The target was ClpS, the ATP-dependent Clp protease adapter from Arachnia: MCPRPVPPPPRAAEEQPDSQVAVLESPLETPAEAWVTIVWDDPVNLMDYVTHVFCEYFGYPKPKSEELMLKVHTEGRAVVSAGNREAMERDVLAMQNYTLWATMEQQ

The starting binder was a 125-residue nanobody, numbered sequentially here: QVQLQESGGGLVQAGGSLRLSCTTSGFTRPIGRMSWFRQAPGEEREFVGAIILSTGSTYYADSVKGRFTISRDNAKNTFYLQMNSLKTEDTAVYYCAARARPGPEGRGLRPTDYWGQGTQVTVSS

Here is the predicted structure of the unmutated complex.
Amino acid sequence: MCPRPVPPPPRAAEEQPDSQVAVLESPLETPAEAWVTIVWDDPVNLMDYVTHVFCEYFGYPKPKSEELMLKVHTEGRAVVSAGNREAMERDVLAMQNYTLWATMEQQ
Amino acid sequence: QVQLQESGGGLVQAGGSLRLSCTTSGFTRPIGRMSWFRQAPGEEREFVGAIILSTGSTYYADSVKGRFTISRDNAKNTFYLQMNSLKTEDTAVYYCAARARPGPEGRGLRPTDYWGQGTQVTVSS
Repeated sequence: MCPRPVPPPPRAAEEQPDSQVAVLESPLETPAEAWVTIVWDDPVNLMDYVTHVFCEYFGYPKPKSEELMLKVHTEGRAVVSAGNREAMERDVLAMQNYTLWATMEQQ
Repeated sequence: QVQLQESGGGLVQAGGSLRLSCTTSGFTRPIGRMSWFRQAPGEEREFVGAIILSTGSTYYADSVKGRFTISRDNAKNTFYLQMNSLKTEDTAVYYCAARARPGPEGRGLRPTDYWGQGTQVTVSS
């Protein structure tokens, strides 16, 4: 999956709550509970490290992690996850603990 | 007050070696990333390399890969840049820069990088 064959940590803060389902299945075009986590480019561009972080934290396959990293590098930012407010707050904090510049916003 | 102090710069002949030090103080949270940058006169600041403290992983610009090594000494709050096989193109002011891990109050904010004052490295032919 990623260059590091370590099992991903349990996503203890991630549950299968109604939040992600409600965001994705809302009858409204812009659900009020739809939140995203955004990772921004910065002057220290550690492309291999960013790819590693996306693989390790989110459990994404390497091709998806590389695609997101390239968006960050070439477009200045990328949406890296979506879900309810509390889940995105946890994801933003995790990205920041990995020393990435991350924010969240409601869709 | 957060402070970073570079030292160890000077004049060295091409092919030689030099070790820069970056001593840190005043951080209230753990340092998450320590980076080195350099700037030649009239040029934009250039990334040299970084160490990620949570994993110990290091990363280097292509122009210095294989010649420069970043390390740390936890007992002395000091980071090092070992520069080998120096070239005249390595002549620049070298800066260390640190990013602390954010506290709860810093959630969502653009992270702050702290910079040293710089130390001159001159490589003569």

The site combined target loops carrying Asp42, Val44, Leu46, Thr99 and Trp101 with helices carrying Tyr49 and Gln96. Every structure and effect on binding below is a computed estimate, presumably reasonable but never measured.

## Round 1: S54F and P111V

The binder's Ser54, in CDR2, had no steady contact, while Pro111, in CDR3, rested against target Trp101. The variant probably bound far less strongly than the start, which remained the reference. No reliable pose emerged. Losing the stacking of proline on tryptophan may have mattered, though S54F could also have contributed.

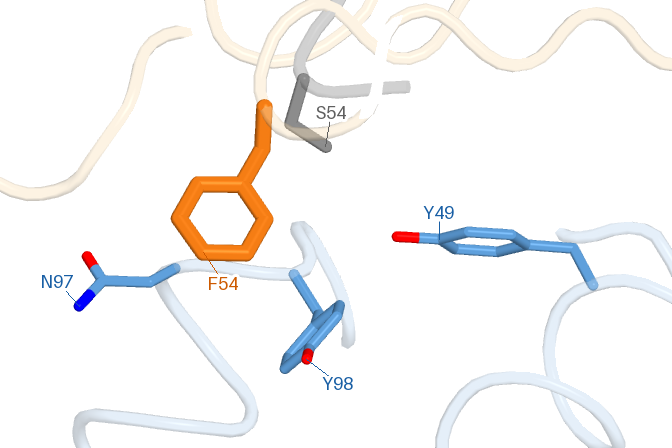
S54F near target Tyr49, Asn97 and Tyr98, with the old side chain gray, the new one orange and target residues blue. In every panel, a dashed line is a polar contact in that particular model; the discussion ignores those that don't recur across predictions.

## Round 2: Y59V and R99K

Tyr59, in the binder's CDR2, lay against target Leu46 and Tyr49. Arg99, in CDR3, formed a salt bridge with target Asp42 and a hydrogen bond to the Thr99 backbone. Predicted engagement waned sharply, leaving no dependable pose. Lysine keeps the charge but may not reach both partners as arginine's forked tip can, and valine offers less surface than tyrosine.

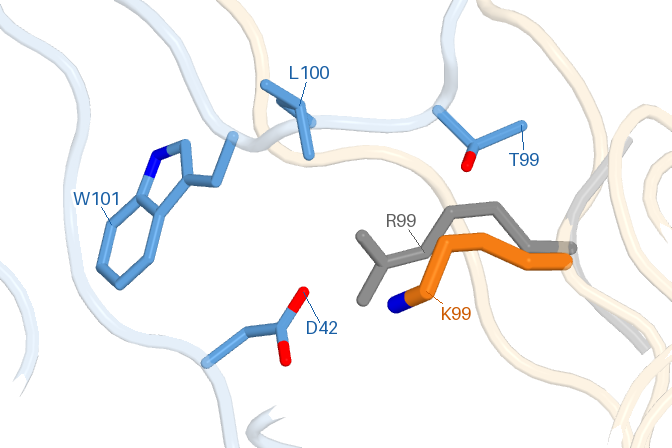
R99K beside target Asp42, Thr99 and Trp101.

## Round 3: G106E and G108L

Both CDR3 glycines grazed target Gln96, and Gly108 also brushed target Val92, Ala102 and Thr103. Taken together, the replacements were predicted to favor binding, and the variant became the reference. Contacts stayed light: Glu106 with target Gln96, and Leu108 with Gln96, Thr103 and Met104. They explained little, though replacing flexible glycines may have steadied the loop.

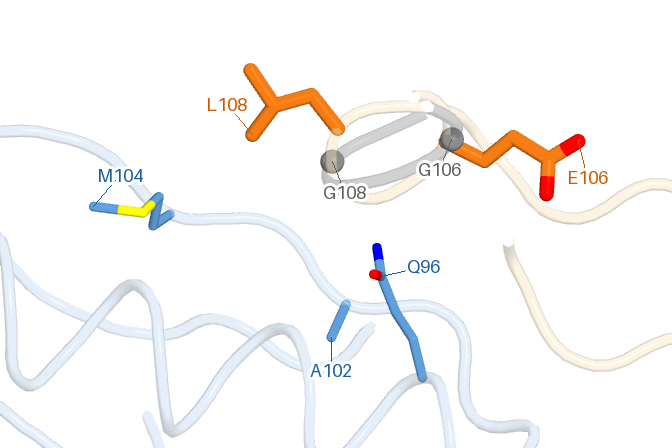
G108L and G106E with target Gln96, Ala102 and Met104.

## Round 4: G32N and I52W

The binder's Gly32, in CDR1, skimmed target Thr99, and Ile52, in CDR2, pressed on target Tyr49. With these replacements, the binder was predicted to hold the target far less tightly. It could not be placed reliably; tryptophan may have been too large for the space beside Tyr49.

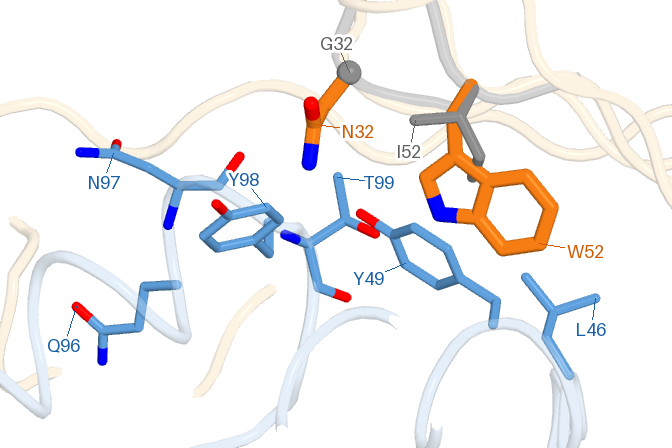
I52W and G32N laid onto the reference pose, near target Tyr49 and Thr99.

## Round 5: P111Y

The binder's Pro111, which sat against target Trp101, was replaced alone. The computed call on binding was strongly unfavorable, with no trustworthy pose. Proline's compact ring and constrained backbone probably gave a fit that tyrosine could not reproduce, consistent with round 1.

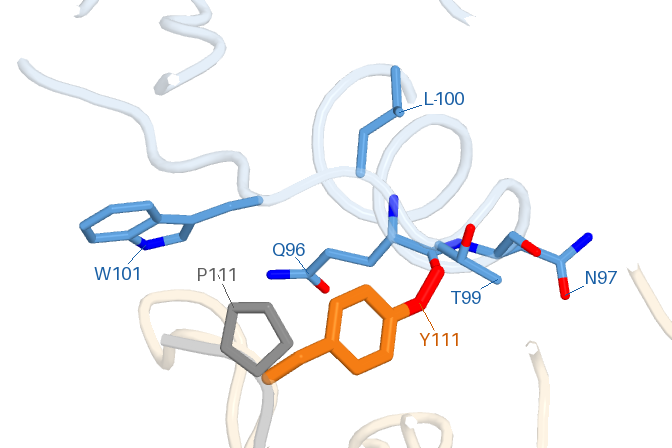
P111Y near target Gln96, Thr99 and Trp101.

## Round 6: S35N and Y59H

In the reference, Ser35 of CDR1 grazed target Val44, and binder Tyr59 covered target Asp48 and Tyr49. The predicted call: worse. Asn35 still grazed Val44, but His59 kept only Tyr49, and binder Asp113 came close to the like-charged target Asp42. Reduced packing by the smaller ring was a plausible cause, although neither replacement was tried alone.

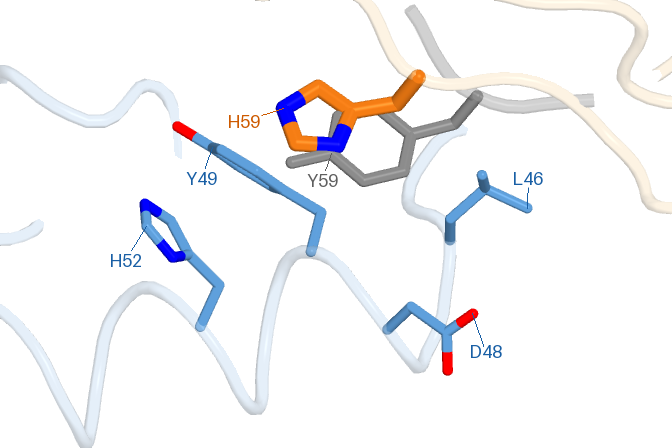
Y59H beside target Leu46, Asp48 and Tyr49.

## Round 7: R99T and R110K

In the binder's CDR3, Arg99 held target Asp42 and Thr99, while Arg110 lay against target Trp101. The variant probably bound far less strongly, and its modelled position was uncertain. Threonine cannot form a salt bridge, and lysine lacks the flat group that lets arginine stack on aromatic rings. Either loss could have been responsible.

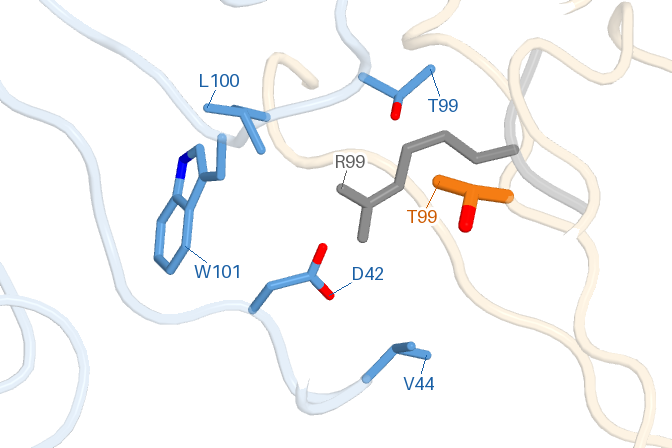
R99T with target Asp42, Val44 and Thr99.

## Round 8: G32M and R107L

The binder's Gly32 made slight contact with target Thr99, as did Arg107, in CDR3, with target Glu89 and Gln96. Predicted engagement fell steeply, and no credible pose remained. Such faint contacts did not explain the fall, though methionine may have crowded a space that suited glycine.

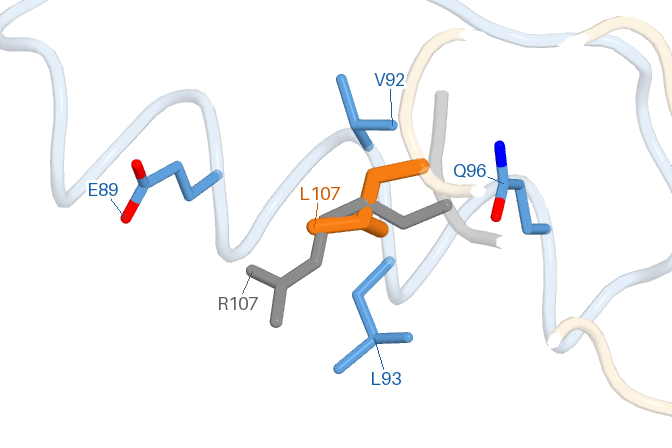
R107L near target Glu89, Val92, Leu93 and Gln96.

## Round 9: R99H and R110W

These replacements removed the binder arginines that met target Asp42 and Thr99 (Arg99) and Trp101 (Arg110). As a pair, they were predicted to disfavor binding heavily, and gave no reliable pose. Histidine, shorter and mostly uncharged, probably could not replace the salt bridge, while tryptophan's bulk may have added strain.

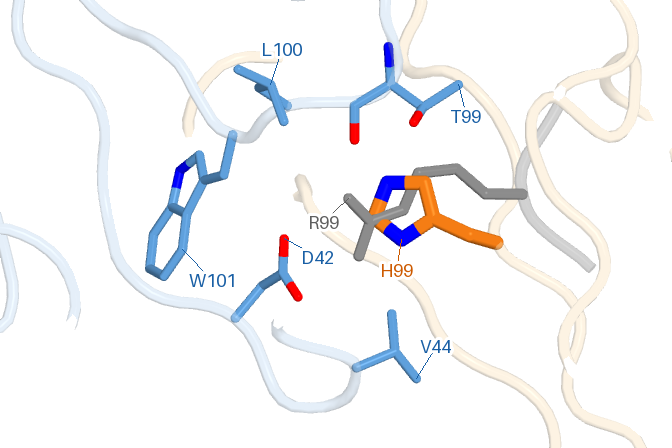
R99H beside target Asp42, Thr99 and Trp101.

## Round 10: L108Y and D113V

In CDR3, Leu108 brushed target Gln96, Thr103 and Met104, and Asp113 had no steady partner on the target. With both replaced, the binder was expected to bind far less tightly. No dependable pose showed why. Tyrosine's hydroxyl may have fitted poorly, or Asp113 may have supported the loop's shape.

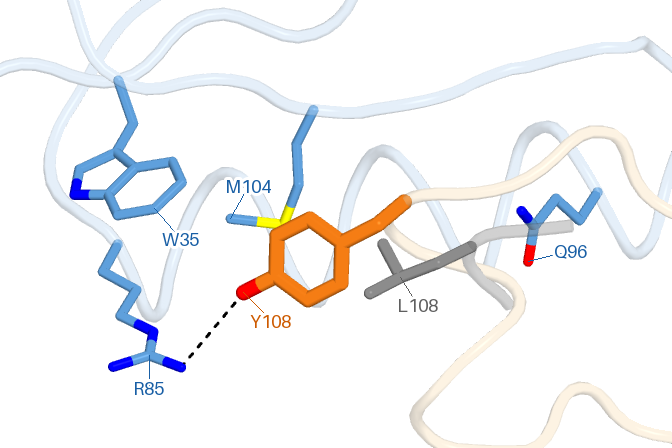
L108Y among target Trp35, Arg85, Gln96 and Met104.

## Round 11: P102R and L108S

Pro102, in the binder's CDR3, leaned on target Gln96, while Leu108 lightly met target Gln96, Thr103 and Met104. The computed verdict was unfavorable. Arg102 kept the Gln96 contact, but Ser108 no longer reached Thr103 or Met104, suggesting that this target strand preferred a larger, nonpolar neighbor.

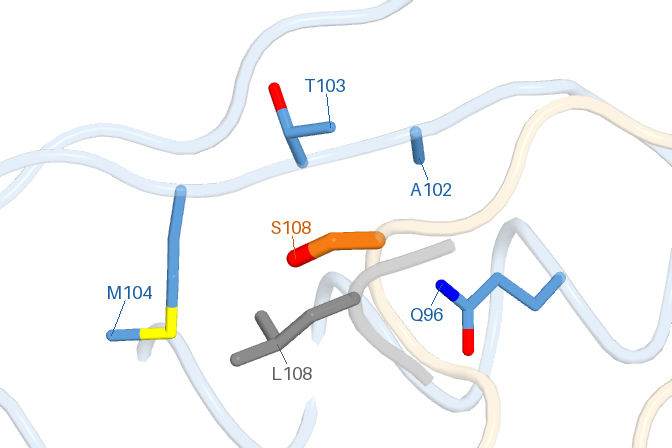
L108S with target Gln96, Thr103 and Met104.

## Round 12: G32N and E106Y

The binder's Gly32 and Glu106 only skimmed target Thr99 and Gln96, respectively. The prediction: worse. Yet Asn32 now packed against target Thr99 and hydrogen-bonded to the Gln96 backbone, while Tyr106 covered target Val92, Leu93 and Gln96 and bonded to Gln96 through its own backbone. Binder Arg107 reached target Met104 but also neared Arg85, so repulsion may have outweighed the added contacts. That Asn32 allowed a pose here pointed toward I52W as the larger problem in round 4.

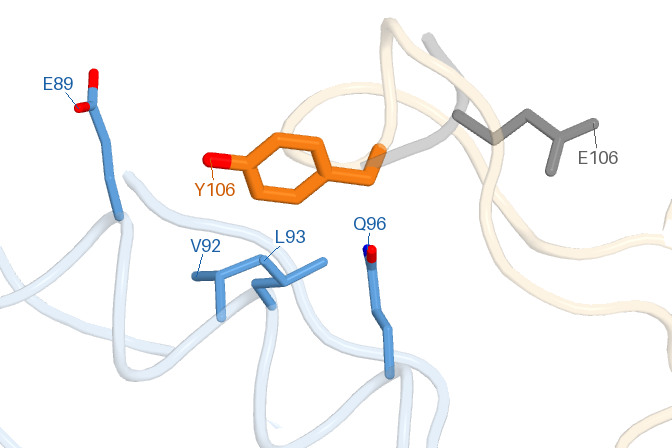
E106Y beside target Val92, Leu93 and Gln96.

## Round 13: S35V and D113W

The binder's Ser35 just reached target Val44, and its Asp113 lacked a steady contact. The variant probably bound far less strongly, and could not be modelled in a convincing pose. The old contacts offered no explanation, but this variant shared the loss of Asp113 with round 10.

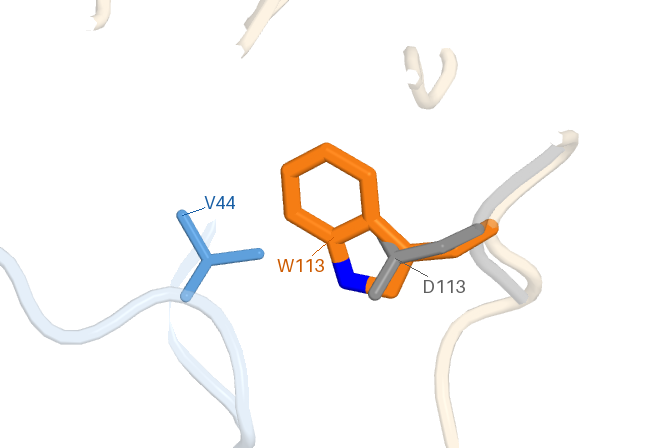
D113W laid onto the reference pose, near target Val44.

## Round 14: P102Q and R107F

The binder's Pro102 rested on target Gln96, and its Arg107 grazed target Glu89 and Gln96. Predicted engagement intensified, making this the new reference. Gln102 kept the Gln96 contact, while Phe107 settled against target Glu89, Val92 and Leu93. Elsewhere, binder Leu108 packed against target Thr103, binder Asp113 neared target Asp42, and binder Arg33 lost its packing on target Val44. Covering the helix's nonpolar patch with a ring seemed the likeliest benefit, although P102Q may have helped.

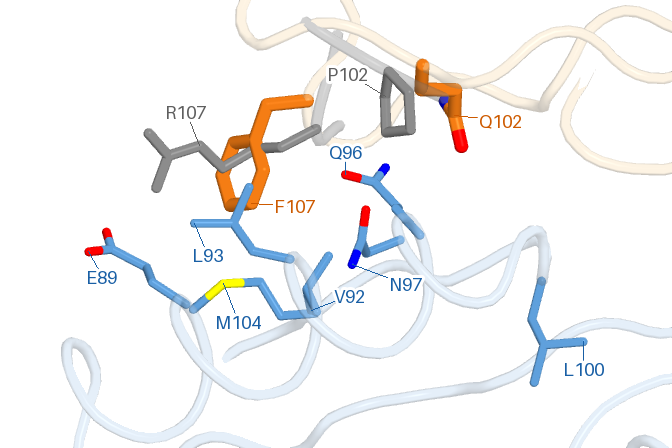
R107F and P102Q with target Glu89, Val92, Leu93 and Gln96.

## Round 15: D113S

The binder's Asp113 now touched target Val44 and sat near the like-charged Asp42. Taken on its own, D113S was predicted to disfavor binding strongly, leaving no reliable pose. Any relief from repulsion was apparently outweighed, perhaps because the aspartate organized CDR3 or its arginines. That would also fit rounds 10 and 13.

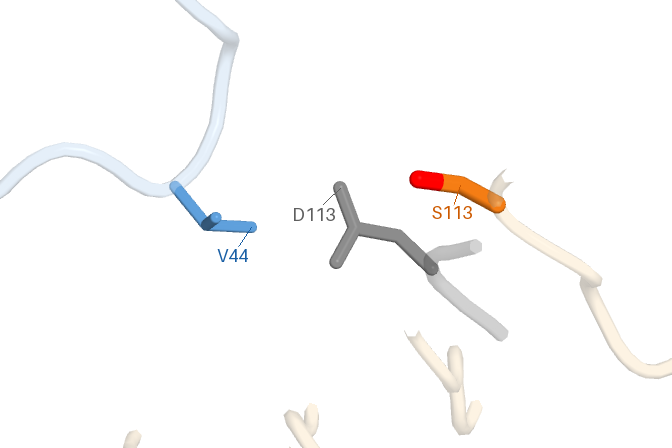
D113S beside target Val44.

## Round 16: L108F

In the reference, binder Leu108 lay against target Val92, Thr103 and Met104. With L108F, the binder was predicted to bind more tightly, and the replacement was carried forward. Phe108 met target Trp35 and Met104. Binder Phe107 gave up target Leu93 but gained a backbone-to-backbone hydrogen bond with Met104, and the backbone of binder Glu106 bonded to target Gln96. The ring probably suited its aromatic and sulfur-bearing neighbors and helped seat the loop.

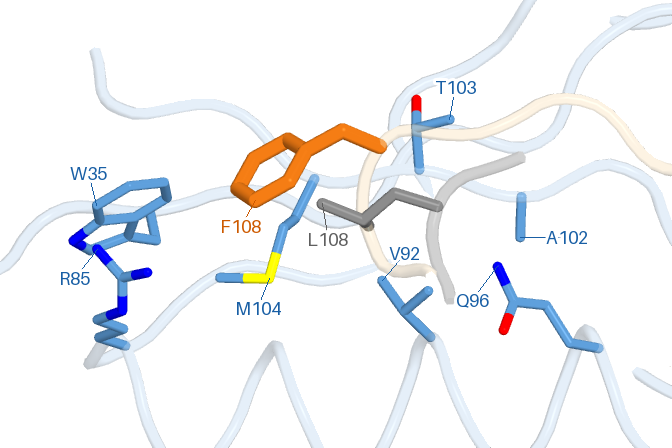
L108F among target Trp35, Val92, Thr103 and Met104.

## Round 17: E106G and F107R

The binder's Glu106 bonded to target Gln96 through its backbone, while Phe107 covered target Glu89, Val92 and Met104. The computed call was strongly unfavorable. Both backbone hydrogen bonds survived, and Arg107 still touched Val92 and Met104, even forming a salt bridge with Glu89. However, it lay near target Arg85. That repulsion, a loop loosened by glycine, or both may have caused the decline.

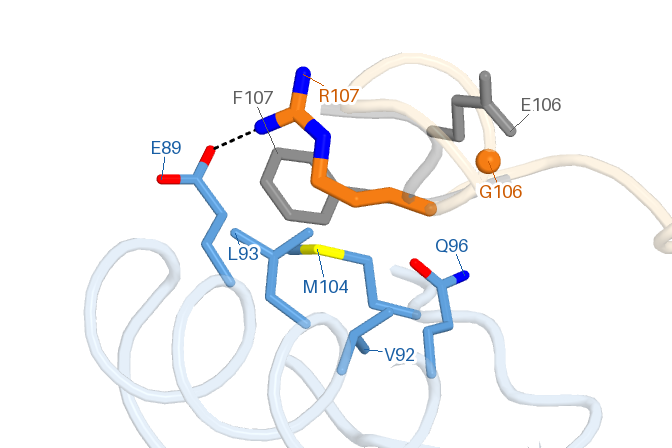
F107R and E106G near target Glu89, Val92, Gln96 and Met104.

## Round 18: Q102P and F107R

The binder's Gln102 touched target Gln96, and its Phe107 lay across target Glu89, Val92 and Met104. The predicted call: far worse, with no dependable pose. Sharing F107R with round 17 suggested that the ring mattered, though that replacement was never isolated.

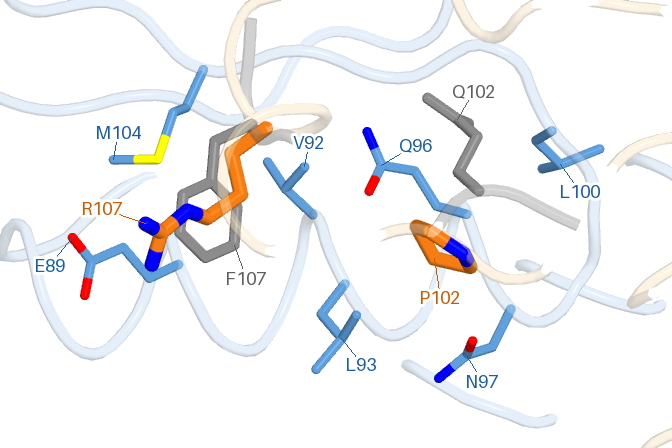
F107R and Q102P with target Glu89, Val92, Gln96 and Met104.

## What the predictions favored

The best design came from round 16 and carried P102Q, G106E, R107F and G108F: QVQLQESGGGLVQAGGSLRLSCTTSGFTRPIGRMSWFRQAPGEEREFVGAIILSTGSTYYADSVKGRFTISRDNAKNTFYLQMNSLKTEDTAVYYCAARARQGPEEFFLRPTDYWGQGTQVTVSS

It was predicted to bind far better than the start, with a confidently modelled interface.

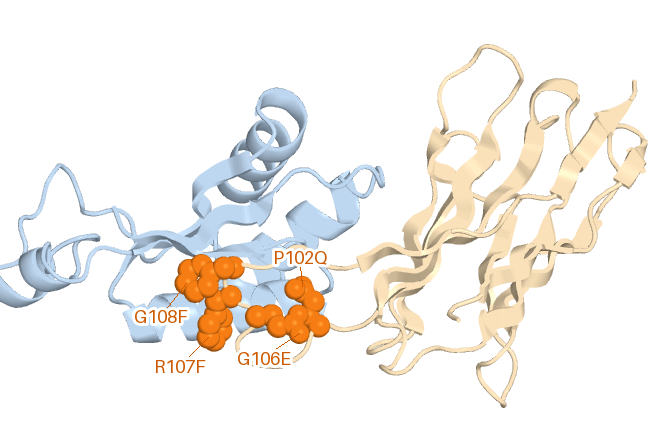
The final complex, with the target pale blue, the binder pale orange and side chains that differ from the start as orange spheres.

The predictions favored a polar core, with binder Arg33 and Arg99 both holding target Asp42 and the Thr99 backbone. Nonpolar and aromatic side chains lay alongside: framework Phe37 and Phe47 on target Val44, and binder Ile52 and Tyr59 on target Tyr49. Binder Arg110 and Pro111 met target Trp101, and framework Lys65 paired with target Asp48.

The predicted gains all came in CDR3, with Gln102 and Glu106 beside target Gln96, and phenylalanines at 107 and 108 covering target Val92, Met104 and Trp35. Only L108F was isolated as a gain.

The predictions argued most directly against replacing binder Pro111 or Asp113, despite the latter's awkward-looking charge. Paired replacements also cautioned against losing Arg99, adding bulk at binder position 52, shrinking 59 or 108, and placing a positive charge at 107 near target Arg85.